A methionine on one of the target's strands lies against both the CDR3 loop and the framework of the starting nanobody, in a site rich in valines and bordered by loops with acidic residues. The target is an FHA domain-containing protein from uncultured Parolsenella sp., possibly just one domain of it. All structures and binding effects here are computed, with no measurement behind them.

Target sequence: MSPSCVRVSCGDMTVPMEVGKEGLVLGREPGCDVVIDHPEVAARHLVLLFRDGVLFAQGLGAANSVLVNGWVLAGLCPLRCGDVVEVRGAGVTIRPWPAAGGRG

Starting nanobody: QVQLQESGGGLVQAGGSLRLSCAASGNTGSFSNVGWYRQAPGKEREFVAAIYRRGRTTYADSVKGRFTISRDNAKNTVYLQMNSLKPEDTAVYYCASIFFSYWGQGTQVTVSS

Predicted structure:
């Protein structure tokens, strides 16, 4: 079972976000769903998708710019609770987050 | 660099309403994603609500259905309408430019029983 929610963290801020049917695009340009103004972040850096009960991550920027559990993200990567997506060099992490009850 | 100024806090009886405002000045590009956080005495700062540049909103479960976040892009201002207030909502409320780590100075909200 894969959650449709994530927690996005940067510095001392954490925000919960639902990955809806239209997905979430993270990047530096103003048209992204999550705008991150950092030189290590591409205009469109990565996308989170929720399809058929599965949460995915896919890089949109330079190769090697996104890590999943410390490994370079390649292609469309399914995510599960406990996974950590990192925007390399930008201090941004994204964690699939289970529904109620847990600290996570 | 953006500067954030909260207003609209105060004392209200349980069941009442308040509307908080967060006005931005300076580099308004950093005002794309705006959130409200709150901190009660002796507790960690917690997320309340966020609004993103394209109008998407997110709420903490504890406030969903009672609080509404909105924005006026022409005024570079974000609002938090707080209805059906409870004593548990008592806290200092902070406006934040999410992902840029800019914080306002806070506005006190006190809900008496």
């Amino acid at each position: 079972m894969s959650p449709s929610c994530v927690r996005v963290s940067c510095g001392d801020m954490t925000v919960p976000m639902e990955v809806g049917k239209e997905g979430l695009v993270l990047g530096r340009e103003p048209g992204c769903d999550v705008v991150i103004d950092h030189p290590e972040v591409a205009a469109r850096h990565l996308v989170l998708l929720f399809r058929d009960g599965v949460l995915f991550a896919q890089g949109l920027g330079a190769a090697n710019s996104v890590l999943v559990n410390g490994w370079v993200l390649a292609g469309l990567c399914p995510l599960r609770c406990g996974d950590v997506v990192e925007v390399r060099g930008a201090g941004v992490t994204i964690r699939p987050w289970p529904a109620a009850g847990g600290r996570g | 660099q953006v500067q954030l100024q909260e207003s609209g806090g105060g004392l209200v009886q349980a069941g009442g309403s308040l509307r908080l405002s967060c006005a931005a000045s300076g580099n308004t590009g950093s005002f794309s994603n705006v959130g409200w956080y709150r901190q009660a005495p002796g507790k960690e700062r917690e997320f309340v609500a966020a609004i993103y540049r394209r109008g998407r909103t997110t709420y903490a479960d504890s406030v969903k259905g009672r609080f509404t976040i909105s924005r006026d892009n022409a005024k570079n201002t974000v609002y938090l309408q707080m209805n059906s207030l409870k004593p548990e909502d008592t806290a200092v409320y902070y406006c934040a430019s999410i992902f840029f780590s800019y914080w306002g100075q806070g506005t006190q909200v006190t809900v008496s029983s």

Residues are numbered sequentially along each chain, not by an antibody scheme. Every change is to the nanobody, and each variant is compared with the template, meaning the best design so far.

## T58R and A96S

Are T58R and A96S bad news for predicted binding? T58 in CDR2 rests on the target's P16, and A96 in CDR3 on its M13.

Yes, it suffers badly, and no reliable complex emerges. A long, charged arginine may fit poorly against proline, and serine adds polarity beside methionine, but either change could be responsible.

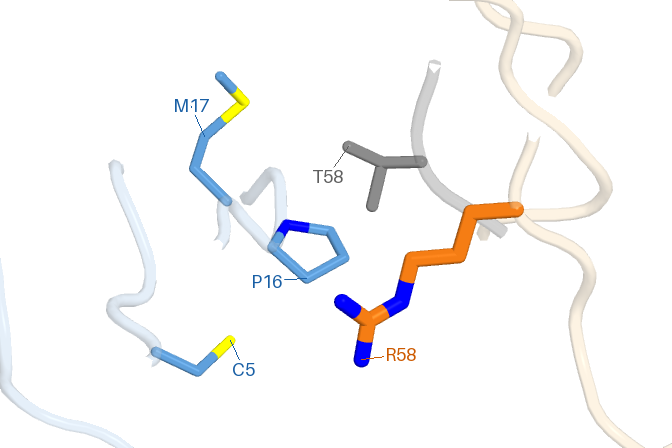
T58R near the target's C5, P16 and M17, with the old side chain gray, the new one orange and target residues blue. Dashes in these pictures mark polar contacts in a single prediction; the description keeps to bonds found in a majority of the models.

## R56V and I98Y

Are R56V and I98Y expected to enhance or reduce affinity? R56 in CDR2 hydrogen-bonds to the backbone of the target's E18 and touches L24, while I98 in CDR3 covers its M13 and V15.

They are expected to reduce it, and the binder's placement becomes uncertain. Valine cannot supply arginine's hydrogen bond, and tyrosine may be too bulky for the isoleucine's space.

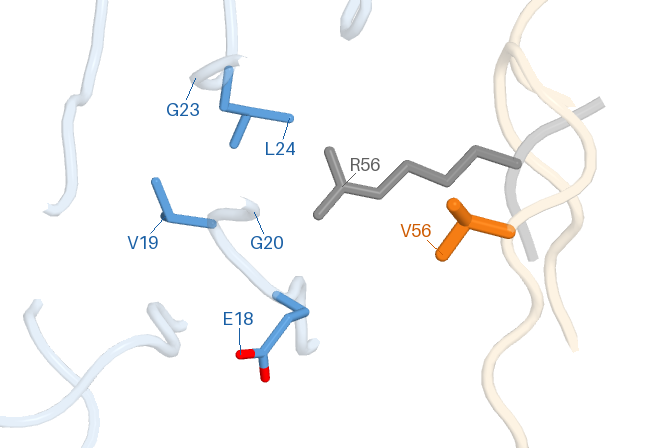
R56V near the target's E18, V19, G23 and L24.

## Y52N and F99L

If the template acquires Y52N and F99L, which way does predicted binding move? Y52 in CDR2 lies on the target's M17, and F99 in CDR3 on its V8, V15 and V34.

Probably nowhere, so the template stays. N52 only grazes the target's D33, while L99 meets V8, C10 and V34. The binder's R56 leaves L24, and its W103 loses D12. An aliphatic side chain seems workable at 99, though the two effects could offset each other.

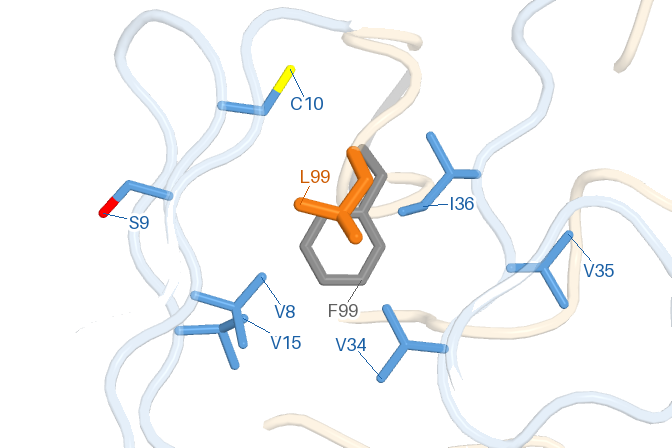
F99L near the target's V8, C10, V15 and V34.

## I98V and F99S

Do I98V and F99S spell trouble in the prediction? These CDR3 neighbors together cover the target's M13, V8, V15 and V34.

Yes, predicted binding falls sharply, with no dependable pose. Both side chains shrink and one turns polar, which probably leaves this hydrophobic patch poorly covered.

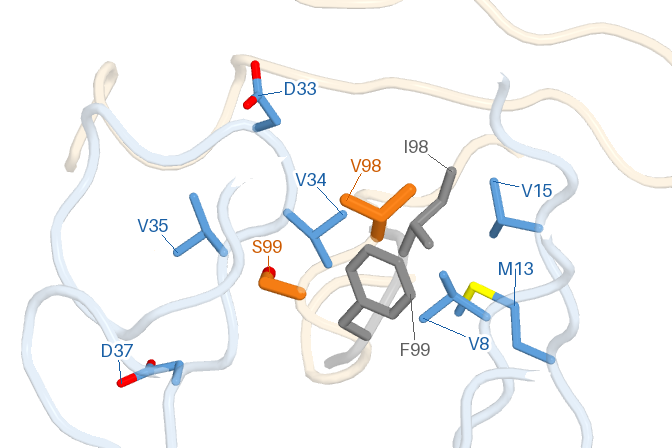
F99S and I98V near the target's V8, M13, V15 and V34.

## R54S and F100M

Should R54S and F100M raise or lower modelled affinity? R54 in CDR2 hydrogen-bonds to the backbone of the target's G31, and F100 in CDR3 leans on its D37.

Neither, and they are not kept. S54 has no lasting contact, M100 just brushes D37, and the binder's R56 leaves L24. The original contacts apparently contribute little in this template.

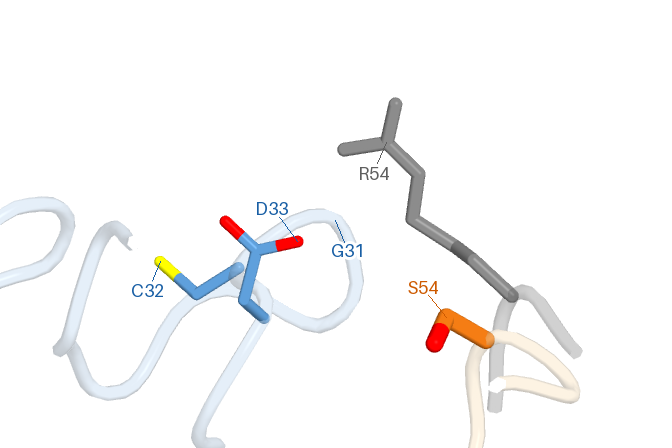
R54S near the target's G31, C32 and D33.

## R53G and F99I

Suppose the template takes on R53G and F99I: where does predicted binding go? R53 in CDR2 hardly reaches the target's P30, while F99 sits on V8, V15 and V34.

Steeply upward, and this variant becomes the template. G53 forms a backbone-to-backbone hydrogen bond with the target's D33, and I99 settles on V34 and I36. The binder's R56 trades L24 for D33 and a bond to the V19 backbone, and its S101 bonds to the C10 backbone. Glycine may let CDR2 approach closely while isoleucine fits the hydrophobic strands, but the credit cannot be divided.

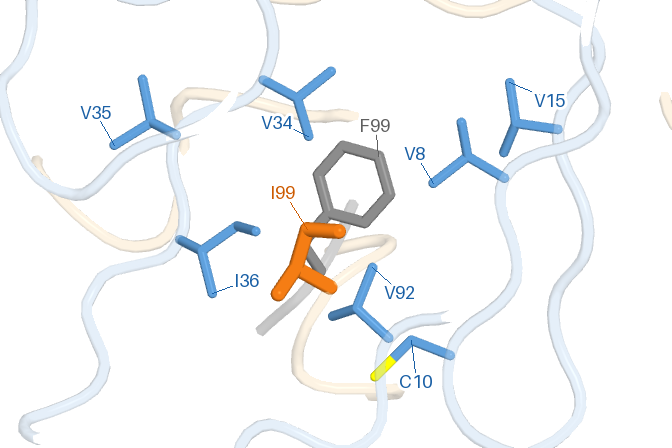
F99I near the target's V8, V15, V34, I36 and V92.

## I99L and S101M

Are I99L and S101M bad news for modelled binding? In CDR3, I99 contacts the target's V34 and I36, and S101 hydrogen-bonds to its C10 backbone.

Yes, it drops a long way. L99 keeps I36 but loses V34, and M101 lies against C10 and G11 without the bond. The binder's Y52 gains V15, but R56 releases V19. Leucine is tolerated alongside Y52N in the starting design, so any mismatch probably depends on its surroundings.

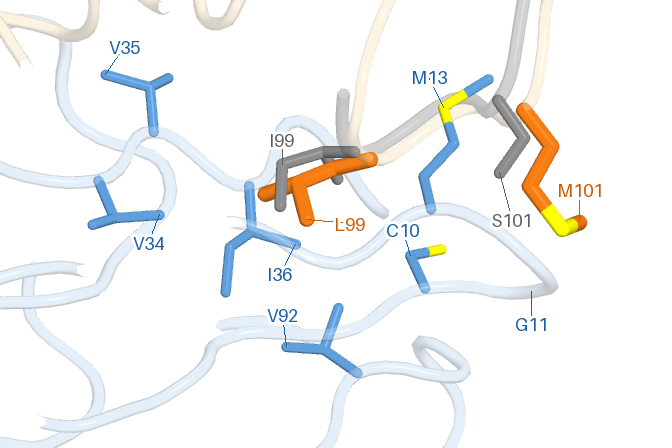
I99L and S101M near the target's C10, G11, V34 and I36.

## T58S and F100S

Are T58S and F100S expected to strengthen or weaken binding? In this template, T58 both touches the target's P16 and hydrogen-bonds to its backbone, and F100 rests on D37.

They are expected to strengthen it, and both join the template. S58 keeps the hydrogen bond without the packing, while S100 makes no consistent contact. Removing an aromatic ring from beside an aspartate might help, but the contacts alone do not explain the gain.

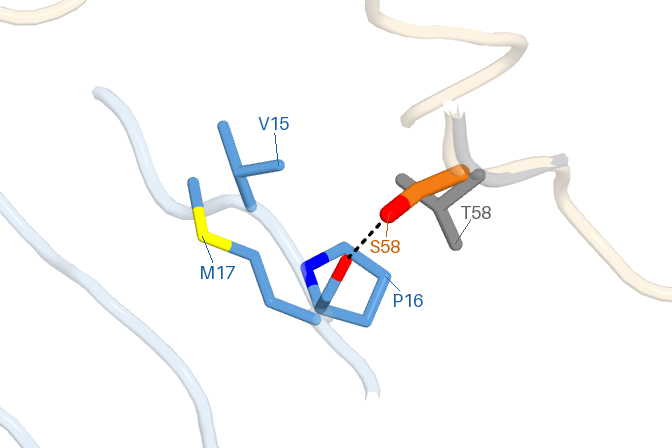
T58S near the target's V15, P16 and M17.

## I98A

With I98A in the template, which direction does predicted binding take? I98 spans the target's M13 and V15.

Downward, most likely. A98 reaches only M13, and the binder's I99 loses a contact it has in this template with V92, although Y37 now touches M13. As the only change, it suggests that 98 needs enough hydrophobic bulk to cover V15.

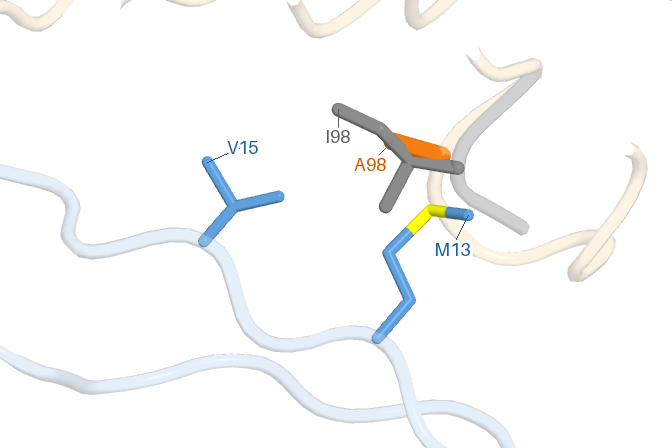
I98A near the target's M13 and V15.

## Y52F

Does Y52F hurt predicted binding? Y52 presses against the target's M17.

No, the news is neutral, and the template keeps tyrosine. F52 holds M17 and adds V15, so the hydroxyl appears dispensable.

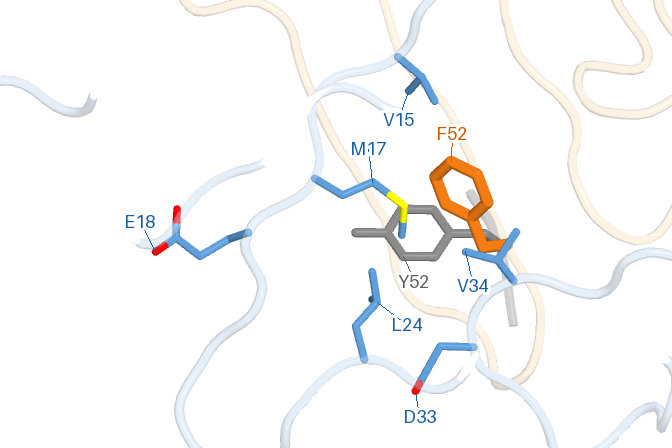
Y52F near the target's V15 and M17.

## G53A and R54W

Would G53A and R54W enhance or reduce computed affinity? G53 bonds to the backbone of the target's D33, and R54 now forms a salt bridge with that same aspartate.

They are expected to reduce it greatly. A53 merely skims C32 and D33, while W54 lies on G31 and bonds to its backbone. The binder's R56 loses V19, and I99 loses V34 and V92. Giving up both links to D33 may unseat the wider interface.

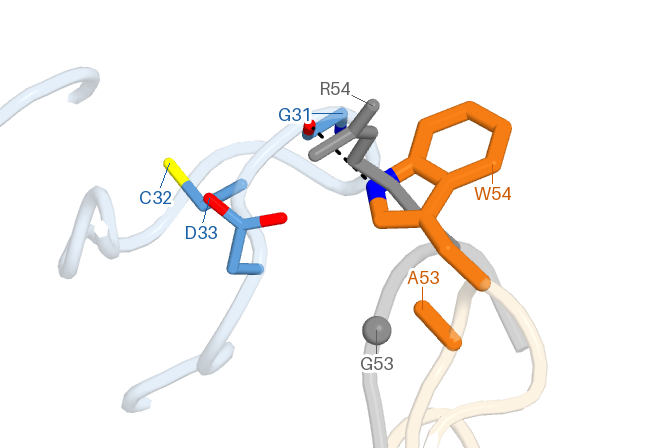
R54W and G53A near the target's G31, C32 and D33.

## G55D

If the template gains G55D, how does predicted binding respond? G55 in CDR2 has no steady contact with the target.

It rises, and D55 is carried forward. The aspartate makes no regular contact either, so the interface offers no explanation. An effect on the loop's shape or its neighboring arginines is possible.

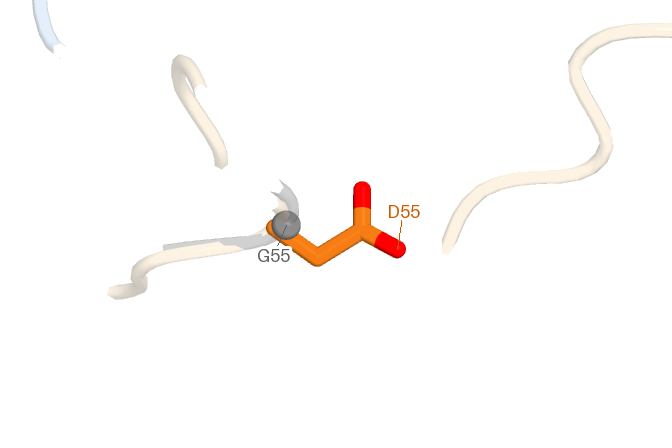
G55D, with no target residue close enough to be drawn.

## G53N and R54N

Are G53N and R54N bad news in the model? Both positions hold the target's D33, one through its backbone and one through a salt bridge.

Yes, predicted binding suffers heavily. N53 keeps the backbone bond and adds bonds to the P30 and C32 backbones, and N54 hydrogen-bonds to D33. Yet the salt bridge is gone, the binder's R56 loses E18 and V19 while regaining L24, and I99 loses V92. The new bonds apparently cannot repay those losses.

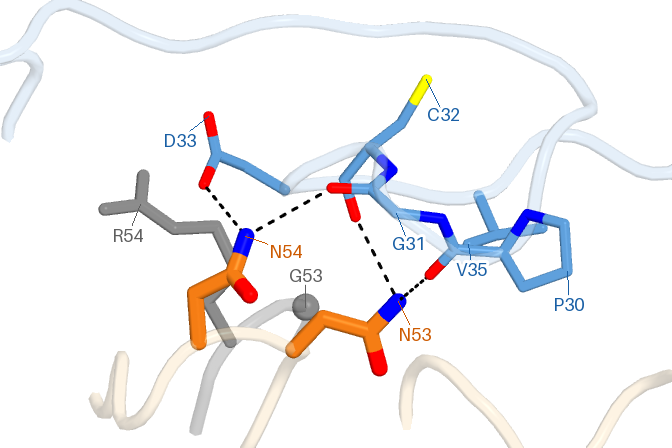
G53N and R54N near the target's P30, C32 and D33.

## S101R

Is S101R expected to raise or lower affinity? S101 hydrogen-bonds to the backbone of the target's C10.

Neither, so serine stays. R101 lies against C10 without the bond. This suggests that neither the bond nor small size is essential here, and that I99L may matter in the earlier drop with S101M.

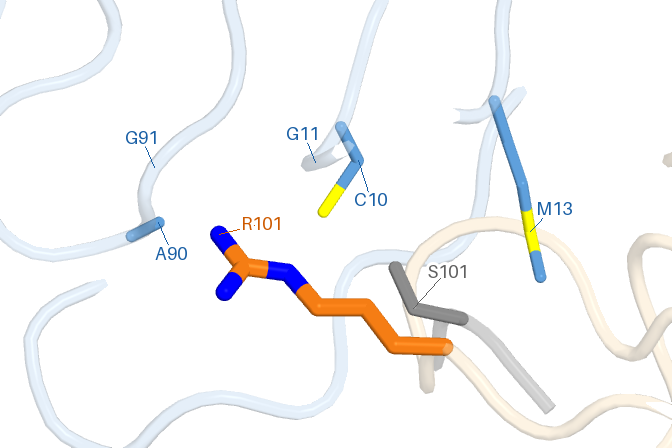
S101R near the target's C10, G11 and M13.

## S32T and R56Y

Given S32T and R56Y, which way does modelled binding shift? S32 in CDR1 touches the target's V35. R56 now bonds to the backbones of E18, V19 and G23 and forms a salt bridge with D33.

Far downward. T32 still touches V35, while Y56 rests on M17 and keeps only the E18 bond. The loss of arginine's charge and multiple hydrogen-bond donors is the likelier cause, though it is not isolated.

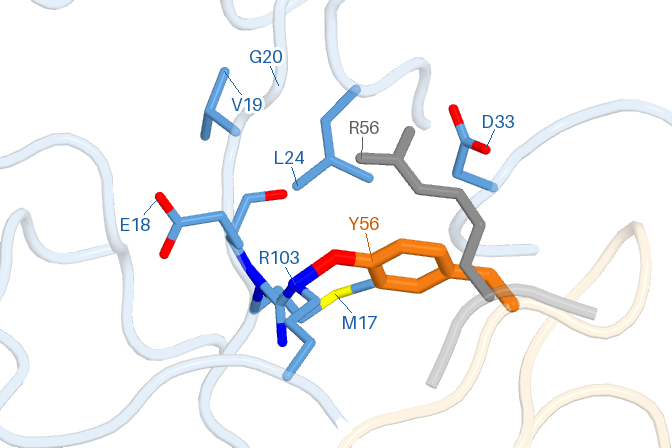
R56Y near the target's M17, E18, V19 and D33.

## R54T and S101N

Do R54T and S101N harm predicted binding? R54 pairs with the charge of the target's D33, and S101 bonds to its C10 backbone.

Yes, severely. T54 touches and hydrogen-bonds to D33, while N101 only skirts C10 through M13. Since S101R is tolerated, the missing salt bridge is the stronger suspect. The neutral result with R54S comes from a template in which R54 lacks that bridge.

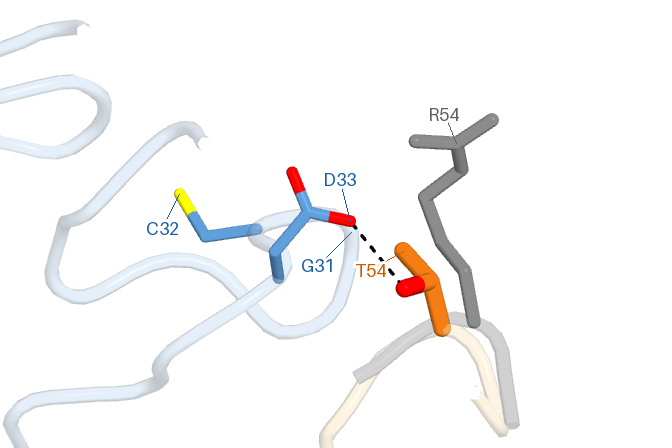
R54T near the target's G31, C32 and D33.

## G53E and I99F

Are G53E and I99F expected to enhance or reduce affinity? G53 bonds to the backbone of the target's D33, and I99 nestles against V34, I36 and V92.

They are expected to reduce it sharply. E53 touches V35 and loses the backbone bond, F99 trades V92 for V8, and the binder's R56 loses its bonds to E18, V19 and G23. Glutamate brings bulk and negative charge close to D33, which may displace CDR2, although phenylalanine could also contribute.

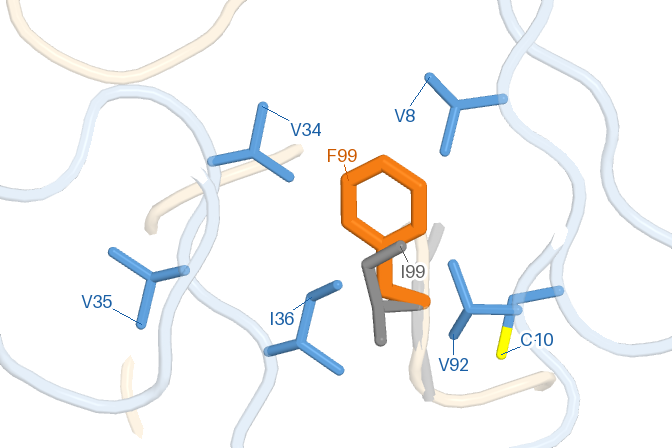
I99F near the target's V8, V34, I36 and V92.

## What this target wants

The best design carries R53G, G55D, T58S, F99I and F100S. Its interface is modelled with confidence, and its predicted binding is far better than that of the start.

Final sequence: QVQLQESGGGLVQAGGSLRLSCAASGNTGSFSNVGWYRQAPGKEREFVAAIYGRDRTSYADSVKGRFTISRDNAKNTVYLQMNSLKPEDTAVYYCASIISSYWGQGTQVTVSS

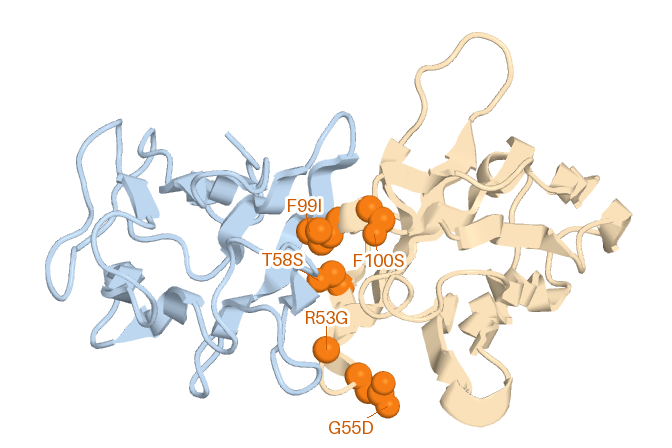
The final complex, with the target pale blue, the binder pale orange and side chains that differ from the start as orange spheres.

The predictions favor a CDR2 built around the target's D33: glycine at 53 for backbone pairing, and arginines at 54 and 56 for salt bridges, with R56 also bonding to the E18, V19 and G23 backbones. In CDR3 they favor isoleucines, at 98 over the target's M13 and V15 and at 99 against V34, I36 and V92.

Either tyrosine or phenylalanine suits binder position 52 on the target's M17, and 101 accepts serine or arginine. Serines at 58 and 100 are favored as a pair, and aspartate at 55 helps for unclear reasons. The binder's N33 and Y37 bond to the V35 and T14 backbones, while F47 covers V15 and P16 and W103 touches M13, though none of these is varied.

The predictions argue against shrinking 98, making 99 polar, adding a side chain at 53, or replacing either arginine once it pairs with D33. Only the warning about 98 rests on a lone change; the others are inferred from pairs.